# Side-chain requirements of a nanobody directed at a bacterial HEAT repeat protein

The starting design is a nanobody of 126 residues, modelled against the mainly helical surface of a bacterial HEAT repeat domain-containing protein. All structures and changes in binding described here are computational predictions rather than measurements.

Target sequence: MVKVDIYRSVLRELEDWDQYLLDESCLPGPRANLELIKAVAEEGTEERFMNYLSLDSAIAPFGSAAEFLPICGVVGLGSLIAQGRVELLELLRSFSSDIRWRIREGVAIALQRIGESNIHVLLNEMAEWSEGSLLEKRSVVAALCEPKLLNHQKHINVVLQVLDKITFNIISEQNRKSNDFKILRKSLGYGWSVVVAADPEDGKKYMEKWLAHDDKDIRWIMKENLRKKRLEKMDLDWTRRWKAELGVN

Starting nanobody: QVQLQESGGGLVMTGGSLRLSCAVSGRTSNLAAMAWFRQAPGKEREFVSGMYLAVGKTYSADSVKDRFTISRDKTKNTVYLQMNSLKPEDTAVYYCAAAPYIPGGGRLDESTFTYWGQGTQVTVSS

Backbone model:
């Protein structure tokens, strides 16, 4: 919070943002400068965001400081959409399949910003993305399985239904060796724990169906969720019982 | 709003070098890309070398990529084209171009560029 405000003040005084953003990106490195990304999303123009989005993987490759600019562009789209520019949702969706994983993380951040402003817009759009590609489904899980969005039971119930459908679709997936499948499966490996912790009564009922399922990828997903400390904090006895049932240490 | 002035052209022997300069004035803070193009007599204007200003990434046409280098001096608001190992077929009018915006797809083709200099003649003699 305070750090974001400091960055916003710096950006307001700068004429040339690009070098500053590259220098302060924290890239290459394990973690991009999320506070600076937020400041850019608050202070930037549509023109700036669109220019950053034009920087594809040949121009701003994975792991370089240059990658920071298209990340800012994607999260900036989220700010425009949150302000009412809902026609930009289709452009944002196109980045859910970007080859650079940090751009795909930017899409999740953008979606969460939209949901903070108007959860209805987010939930309606995520219903459509949940019918899409594996990476679009992954974006749905990453966006919706966020504690700060899970404040109302009626919204949590919609999220449970979406997770249930995406999890069901795992059973019929034709190519489970693809990287896209593994990326989606990894997101489901934590996503249930977040939503169930937000509504234990309904969440447990949904999750127990899958906990009892014998599909190998469903079992992997459920074992990963059971290892999350948030489920133990939610209900220690329930979590330990299911760990024992599935053979999780 | 943006004005471009090329300089540094002239006559040079095959195998020689020249450095072209493009002084940029006006509202330079809004530029997304800059490039050099050239037009030989009777031919279409063609891309030579360009730069995405935000990241400094450069691209050059295959015919020149080992011999020509685009660079920028932000403090002087000047873009350069260093031309080495010049050949008679490099003879052309060279244009500096600038774009305030890069359309979707990120291409640096002729239609991307809004602002153009008047050009500078380069003649490579055998």
């Amino acid at each position: 919070m305070v750090k974001v405000d400091i960055y916003r003040s710096v950006l307001r005084e700068l004429e040339d943002w690009d070098q500053y953003l590259l220098d302060e990106s924290c890239l290459p490195g394990p973690r991009a400068n999320l506070e600076l990304i937020k400041a850019v999303a608050e202070e930037g123009t549509e023109e700036r965001f669109m220019n950053y989005l034009s920087l594809d993987s040949a121009i701003a490759p994975f792991g370089s400081a240059a990658e920071f600019l298209p990340i800012c562009g994607v999260v900036g789209l989220g700010s425009l959409i949150a302000q009412g520019r809902v026609e930009l949702l289709e452009l944002l969706r196109s980045f859910s399949s970007d080859i650079r994983w940090r751009i795909r993380e930017g899409v999740a951040i953008a979606l969460q910003r939209i949901g903070e402003s108007n959860i209805h817009v987010l939930l309606n759009e995520m219903a459509e993305w949940s019918e899409g590609s594996l990476l679009e489904k992954r974006s749905v899980v990453a966006a919706l399985c966020e504690p700060k969005l899970l404040n109302h039971q009626k919204h949590i119930n919609v999220v449970l239904q979406v997770l249930d459908k995406i999890t069901f679709n795992i059973i019929s997936e034709q190519n489970r060796k693809s990287n896209d499948f593994k990326i989606l499966r990894k997101s489901l490996g934590y996503g249930w724990s977040v939503v169930v912790a937000a509504d234990p009564e309904d969440g447990k009922k949904y999750m127990e169906k899958w906990l009892a399922h014998d599909d190998k990828d469903i079992r992997w997903i459920m074992k990963e969720n059971l290892r999350k400390k948030r489920l133990e904090k939610m209900d220690l006895d329930w979590t330990r019982r299911w760990k024992a049932e599935l053979g999780v240490n | 709003q943006v004005q471009l002035q090329e300089s540094g052209g002239g006559l040079v022997m095959t195998g020689g070098s020249l450095r072209l300069s493009c002084a940029v004035s006006g509202r330079t803070s809004n530029l997304a890309a800059m490039a050099w193009f050239r037009q030989a007599p009777g031919k279409e204007r063609e891309f030579v070398s360009g730069m995405y200003l935000a990241v400094g990434k450069t691209y050059s046409a295959d015919s020149v990529k080992d011999r020509f280098t685009i660079s920028r001096d932000k403090t002087k608001n000047t873009v350069y084209l260093q031309m080495n190992s010049l050949k008679p077929e490099d003879t052309a009018v060279y244009y500096c171009a600038a774009a305030p915006y890069i359309p979707g797809g990120g291409r640096l083709d002729e239609s991307t560029f809004t602002y153009w200099g008047q050009g500078t003649q380069v003649t490579v003699s055998s």

Residues are numbered sequentially along each chain, not by an antibody convention. In the nanobody's CDR2, Tyr52 and Lys57 lie against target Ile59, Ala54 against target Asp18, and Val55 against target Ala66. In CDR3, Ile102 rests on target Ser54 and hydrogen-bonds through its backbone to target Asn51. Framework Lys74 forms a salt bridge with target Asp16. Each variant is made from, and compared with, the best design so far, termed the parent.

(1) With Lys57 to Thr in CDR2, predicted binding is preserved. Lysine packs against Ile59 in a target loop; threonine keeps this contact and adds a hydrogen bond to the Ile59 backbone. The new bond brings no evident net benefit, but the long, charged side chain appears dispensable. The parent is unchanged.

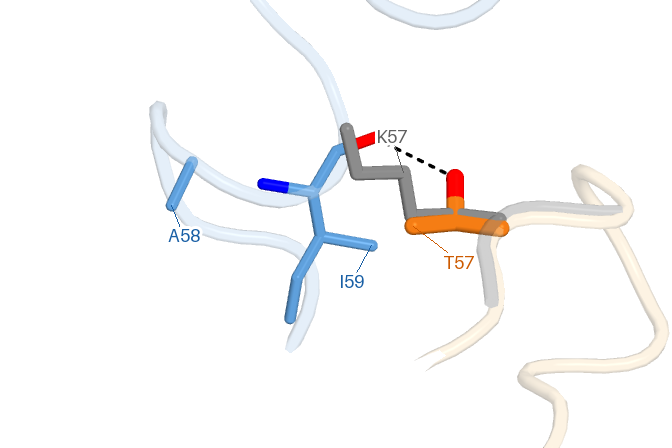
Lys57 to Thr beside target Ala58 and Ile59, with the old side chain gray, the new one orange and target residues blue. Throughout, dashed lines are the polar contacts of just the one model drawn; the text follows the consensus of the predictions, so the two can differ.

(2) According to the model, Tyr101 to Val together with Pro103 to Arg, both in CDR3, probably raises affinity. Tyrosine only grazes target Glu47, Met50 and Asn51, whereas valine packs against the helical Glu47. Position 103 remains peripheral, exchanging a faint contact with target Ser54 for one with Met50. A compact side chain may seat better on the helix, and losing proline may let the loop adjust, but neither substitution can be credited alone. Both are carried forward.

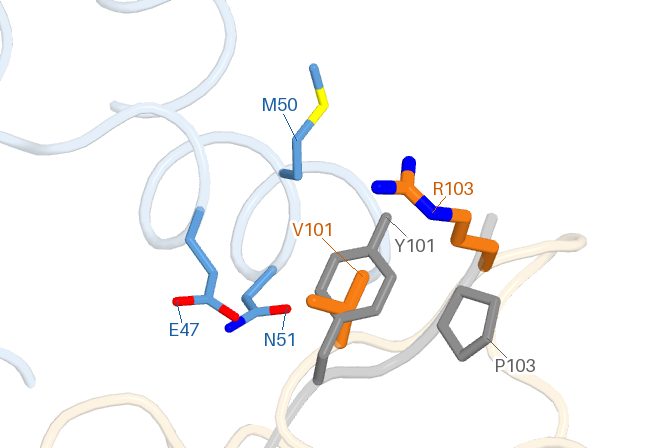
Tyr101 to Val and Pro103 to Arg, with target Glu47, Met50 and Asn51.

(3) Val101 to Ile leaves the nanobody's predicted hold on the target as it was. Both β-branched residues lie against target Glu47, and the extra carbon seems to find nothing further to engage. Valine is retained.

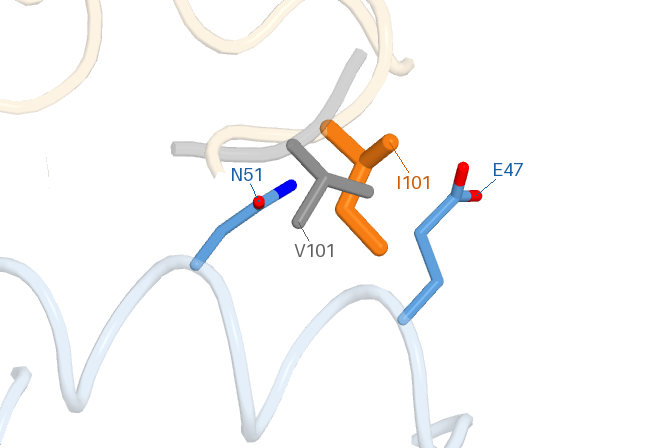
Val101 to Ile, with target Glu47 and Asn51.

(4) Under Ala54 to Gly in CDR2, predicted binding is severely impaired. The alanine sits against Asp18 on a target helix, whereas the glycine variant cannot be placed reliably on the target. Removing the methyl group plausibly costs a close contact and makes the loop more flexible. Alanine stays.

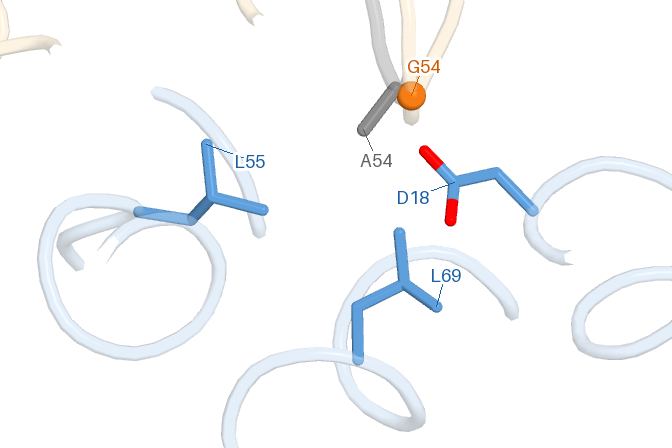
Ala54 to Gly, with target Asp18, Leu55 and Leu69.

(5) Tyr59 to Ala in CDR2 probably does not alter affinity, according to the model. The tyrosine merely brushes target Ala58 and Ile59, and alanine makes no persistent contact, while nanobody Lys57 gains a hydrogen bond to the backbone of target Ala58. Either the ring contributes little or the new bond offsets its loss. The substitution is not adopted.

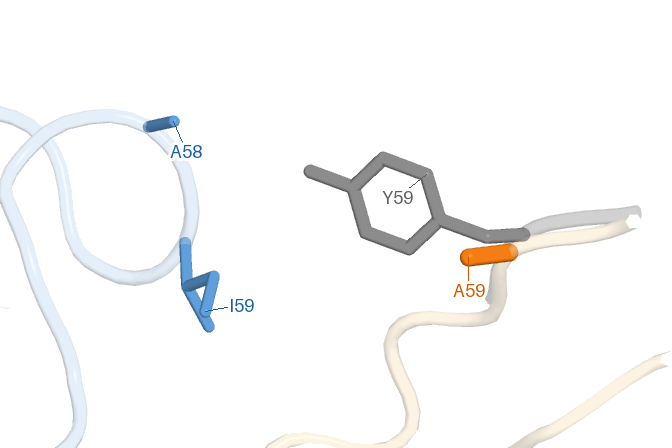
Nanobody Tyr59 to Ala, with target Ala58 and Ile59.

(6) Gly106 to Arg in CDR3 leaves the computed grip on the target much the same. Glycine lies at the fringe of target Ser54 and Ile59, and arginine finds no stable partner. The large side chain is presumably accommodated by solvent. The parent keeps glycine.

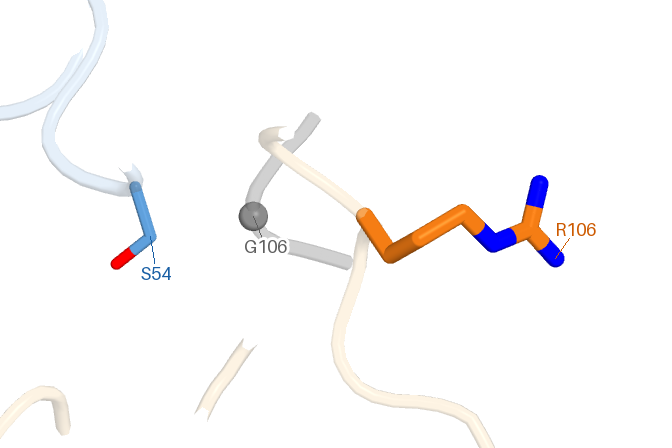
Gly106 to Arg, with target Ser54.

(7) With Ala54 to Pro, predicted binding is impaired, though less severely than with glycine. No dependable arrangement emerges in which to assess the former contact with target Asp18. Proline restricts the backbone and removes its amide hydrogen, either of which could disturb CDR2. Since both a more flexible and a more rigid residue fare worse, the position seems to need alanine's particular size and geometry. Alanine is again kept.

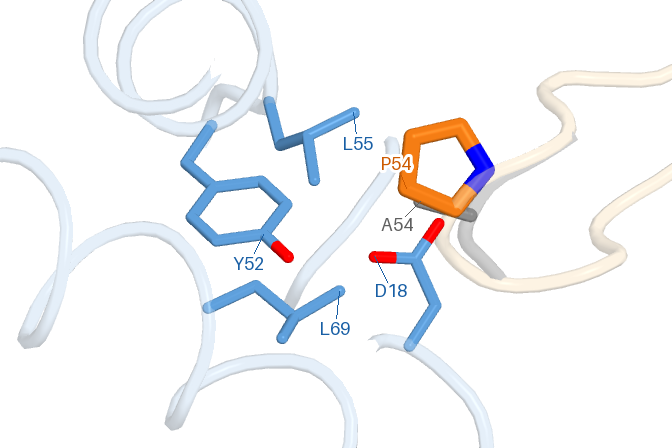
Ala54 to Pro, with target Asp18, Tyr52, Leu55 and Leu69.

(8) In the model, Pro100 to Tyr in CDR3 probably strengthens binding. Both residues hydrogen-bond to target Asn51 through the backbone. The new contact appears elsewhere, as Asn30 in CDR1 forms a hydrogen bond with Arg48 on the target helix. The benefit may therefore be indirect, arising from a small resettling of the loops. Tyr100 joins the parent.

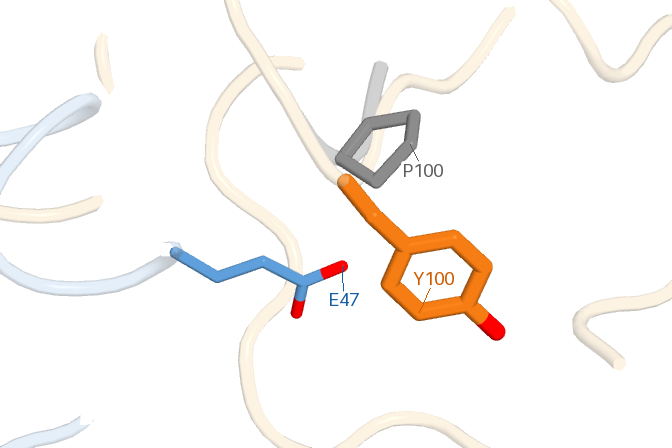
Pro100 to Tyr, with target Glu47.

(9) Tyr52 to Arg in the nanobody's CDR2 leaves the predicted hold far looser. In the parent, the ring packs against Leu55 and Ile59 in a target loop; with arginine, the model settles on no convincing complex. These aliphatic residues suit an aromatic partner, and would probably compensate poorly for the water stripped from a charged guanidinium group. Tyrosine is retained.

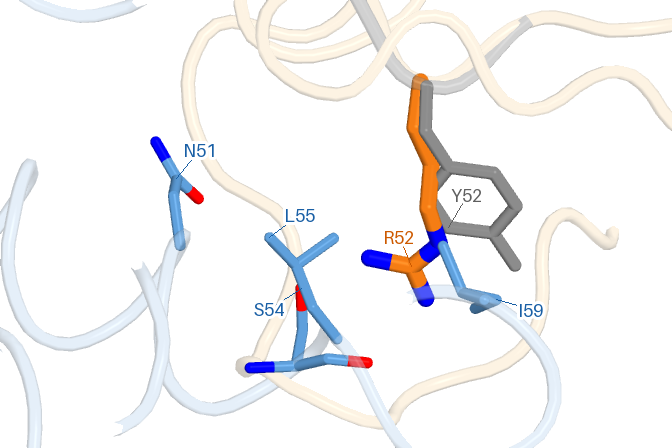
Nanobody Tyr52 to Arg, with the variant laid onto the parent's pose beside target Asn51, Ser54, Leu55 and Ile59.

(10) Under Ile102 to Leu in CDR3, predicted binding is improved. Leucine keeps both the backbone hydrogen bond to target Asn51 and the packing against target Ser54, so the contacts do not explain the gain. Moving the branch point away from the backbone may allow an easier fit against the helix. Leu102 is carried forward.

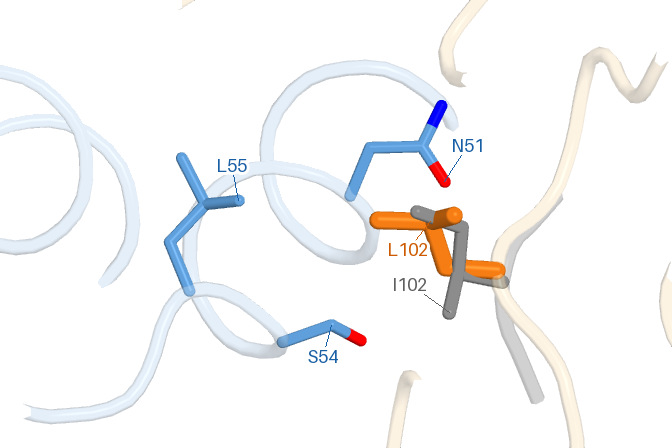
Ile102 to Leu, with target Asn51, Ser54 and Leu55.

(11) The model indicates that Ala32 to His in CDR1 probably lowers affinity sharply. Alanine makes only slight contact with target Asn51, yet the histidine variant has no well-defined placement. An imidazole ring may be too large for the space beside Asn51, which CDR3 also engages. The parent is unchanged.

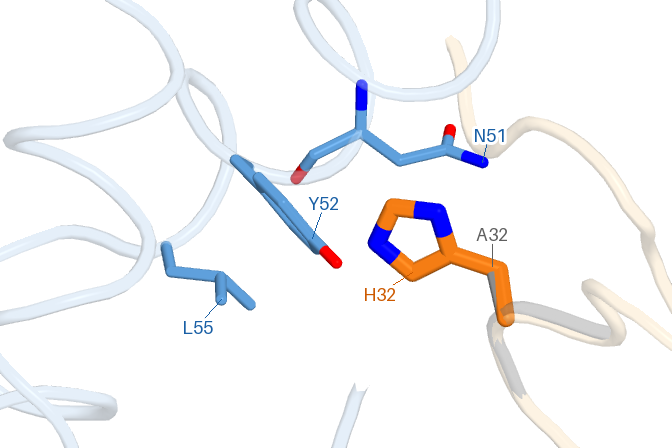
Ala32 to His, with the variant laid onto the parent's pose beside target Asn51, Tyr52 and Leu55.

(12) Gly106 to Arg, now in a parent carrying Tyr100 and Leu102, leaves the predicted hold essentially unaltered. Where glycine skims target Ser54, arginine this time packs against Asp56 in a target loop and forms a salt bridge with it. An exposed ion pair may barely repay the cost of desolvating and ordering a long side chain. Glycine remains.

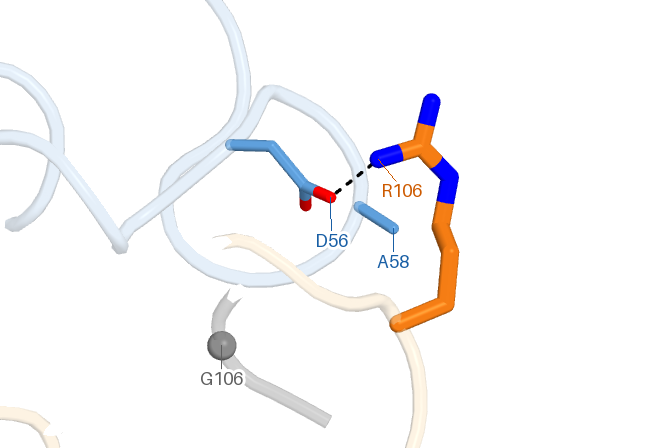
Gly106 to Arg, with the old binder laid onto the new pose beside target Asp56 and Ala58.

(13) With Ala32 to Leu, predicted binding is greatly impaired. Alanine's light contact with target Asn51 gives way to a complex that cannot be modelled with confidence. Because nonpolar leucine and polar histidine have similar effects, bulk is the likelier cause than polarity. Alanine is kept.

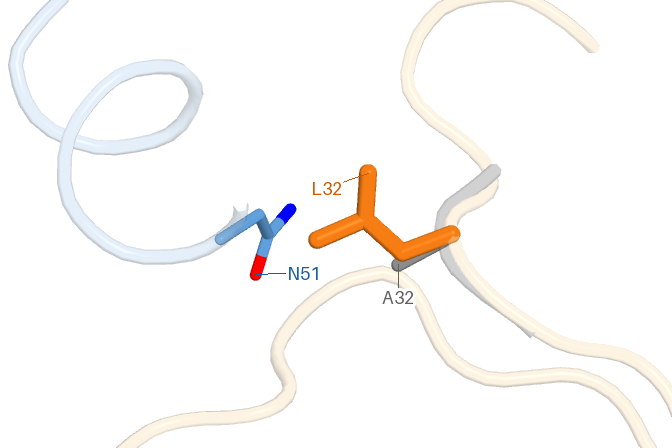
Ala32 to Leu, with the variant laid onto the parent's pose beside target Asn51.

(14) Ala54 to Phe combined with Val101 to Met probably reduces affinity substantially, according to the model. Phenylalanine keeps the contact with target Asp18 and also reaches target Asn51 and Tyr52, while methionine packs on Glu47 as valine does. The nanobody shifts on the target, however, so the added contacts may reflect displacement rather than better fit. The sensitivity of position 54 casts suspicion on phenylalanine, but the substitutions are not tested separately. Neither is adopted.

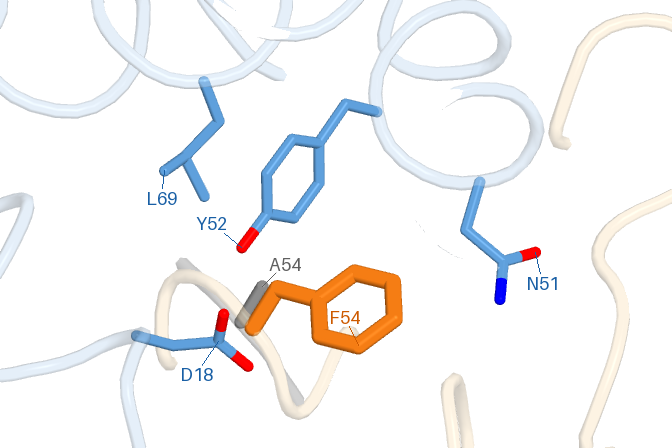
Ala54 to Phe, with target Asp18, Asn51, Tyr52 and Leu69.

The best design overall is variant 10, which carries Pro100 to Tyr, Tyr101 to Val, Ile102 to Leu and Pro103 to Arg, all in CDR3. It is predicted to bind far better than the starting design, although its modelled interface is only moderately confident.

Final nanobody: QVQLQESGGGLVMTGGSLRLSCAVSGRTSNLAAMAWFRQAPGKEREFVSGMYLAVGKTYSADSVKDRFTISRDKTKNTVYLQMNSLKPEDTAVYYCAAAYVLRGGGRLDESTFTYWGQGTQVTVSS

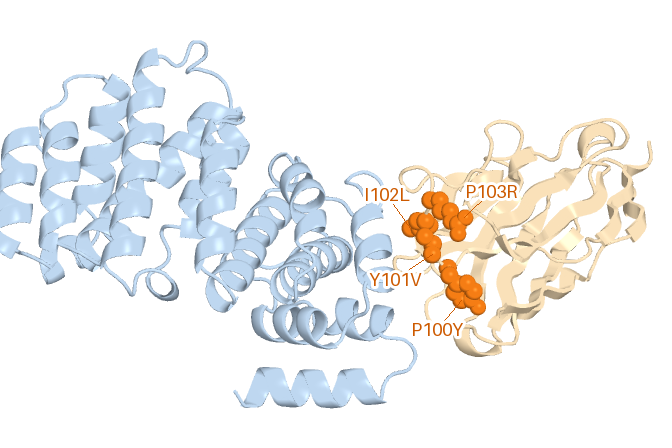
The final complex, with the target pale blue, the nanobody pale orange and side chains that differ from the start as orange spheres.

Against this target, the predictions favor a CDR3 fitted closely to the helix bearing Glu47, Asn51 and Ser54. Nanobody Tyr100 and Leu102 supply backbone hydrogen bonds to Asn51, with leucine preferred to isoleucine against Ser54. Valine or isoleucine at position 101, in designs that also carry Arg103, covers Glu47, while Asn30 reaches target Arg48. In CDR2, the predictions favor aromatic Tyr52 against target Ile59 and alanine at position 54 against target Asp18, with the unvaried Val55 resting on target Ala66.

Positions 57, 59 and 106 of the nanobody tolerate the substitutions tried, but the extra hydrogen bonds and salt bridge bring no predicted gain. The changes to avoid are bulk at position 32, arginine at position 52, and glycine, proline or possibly a large aromatic residue at position 54.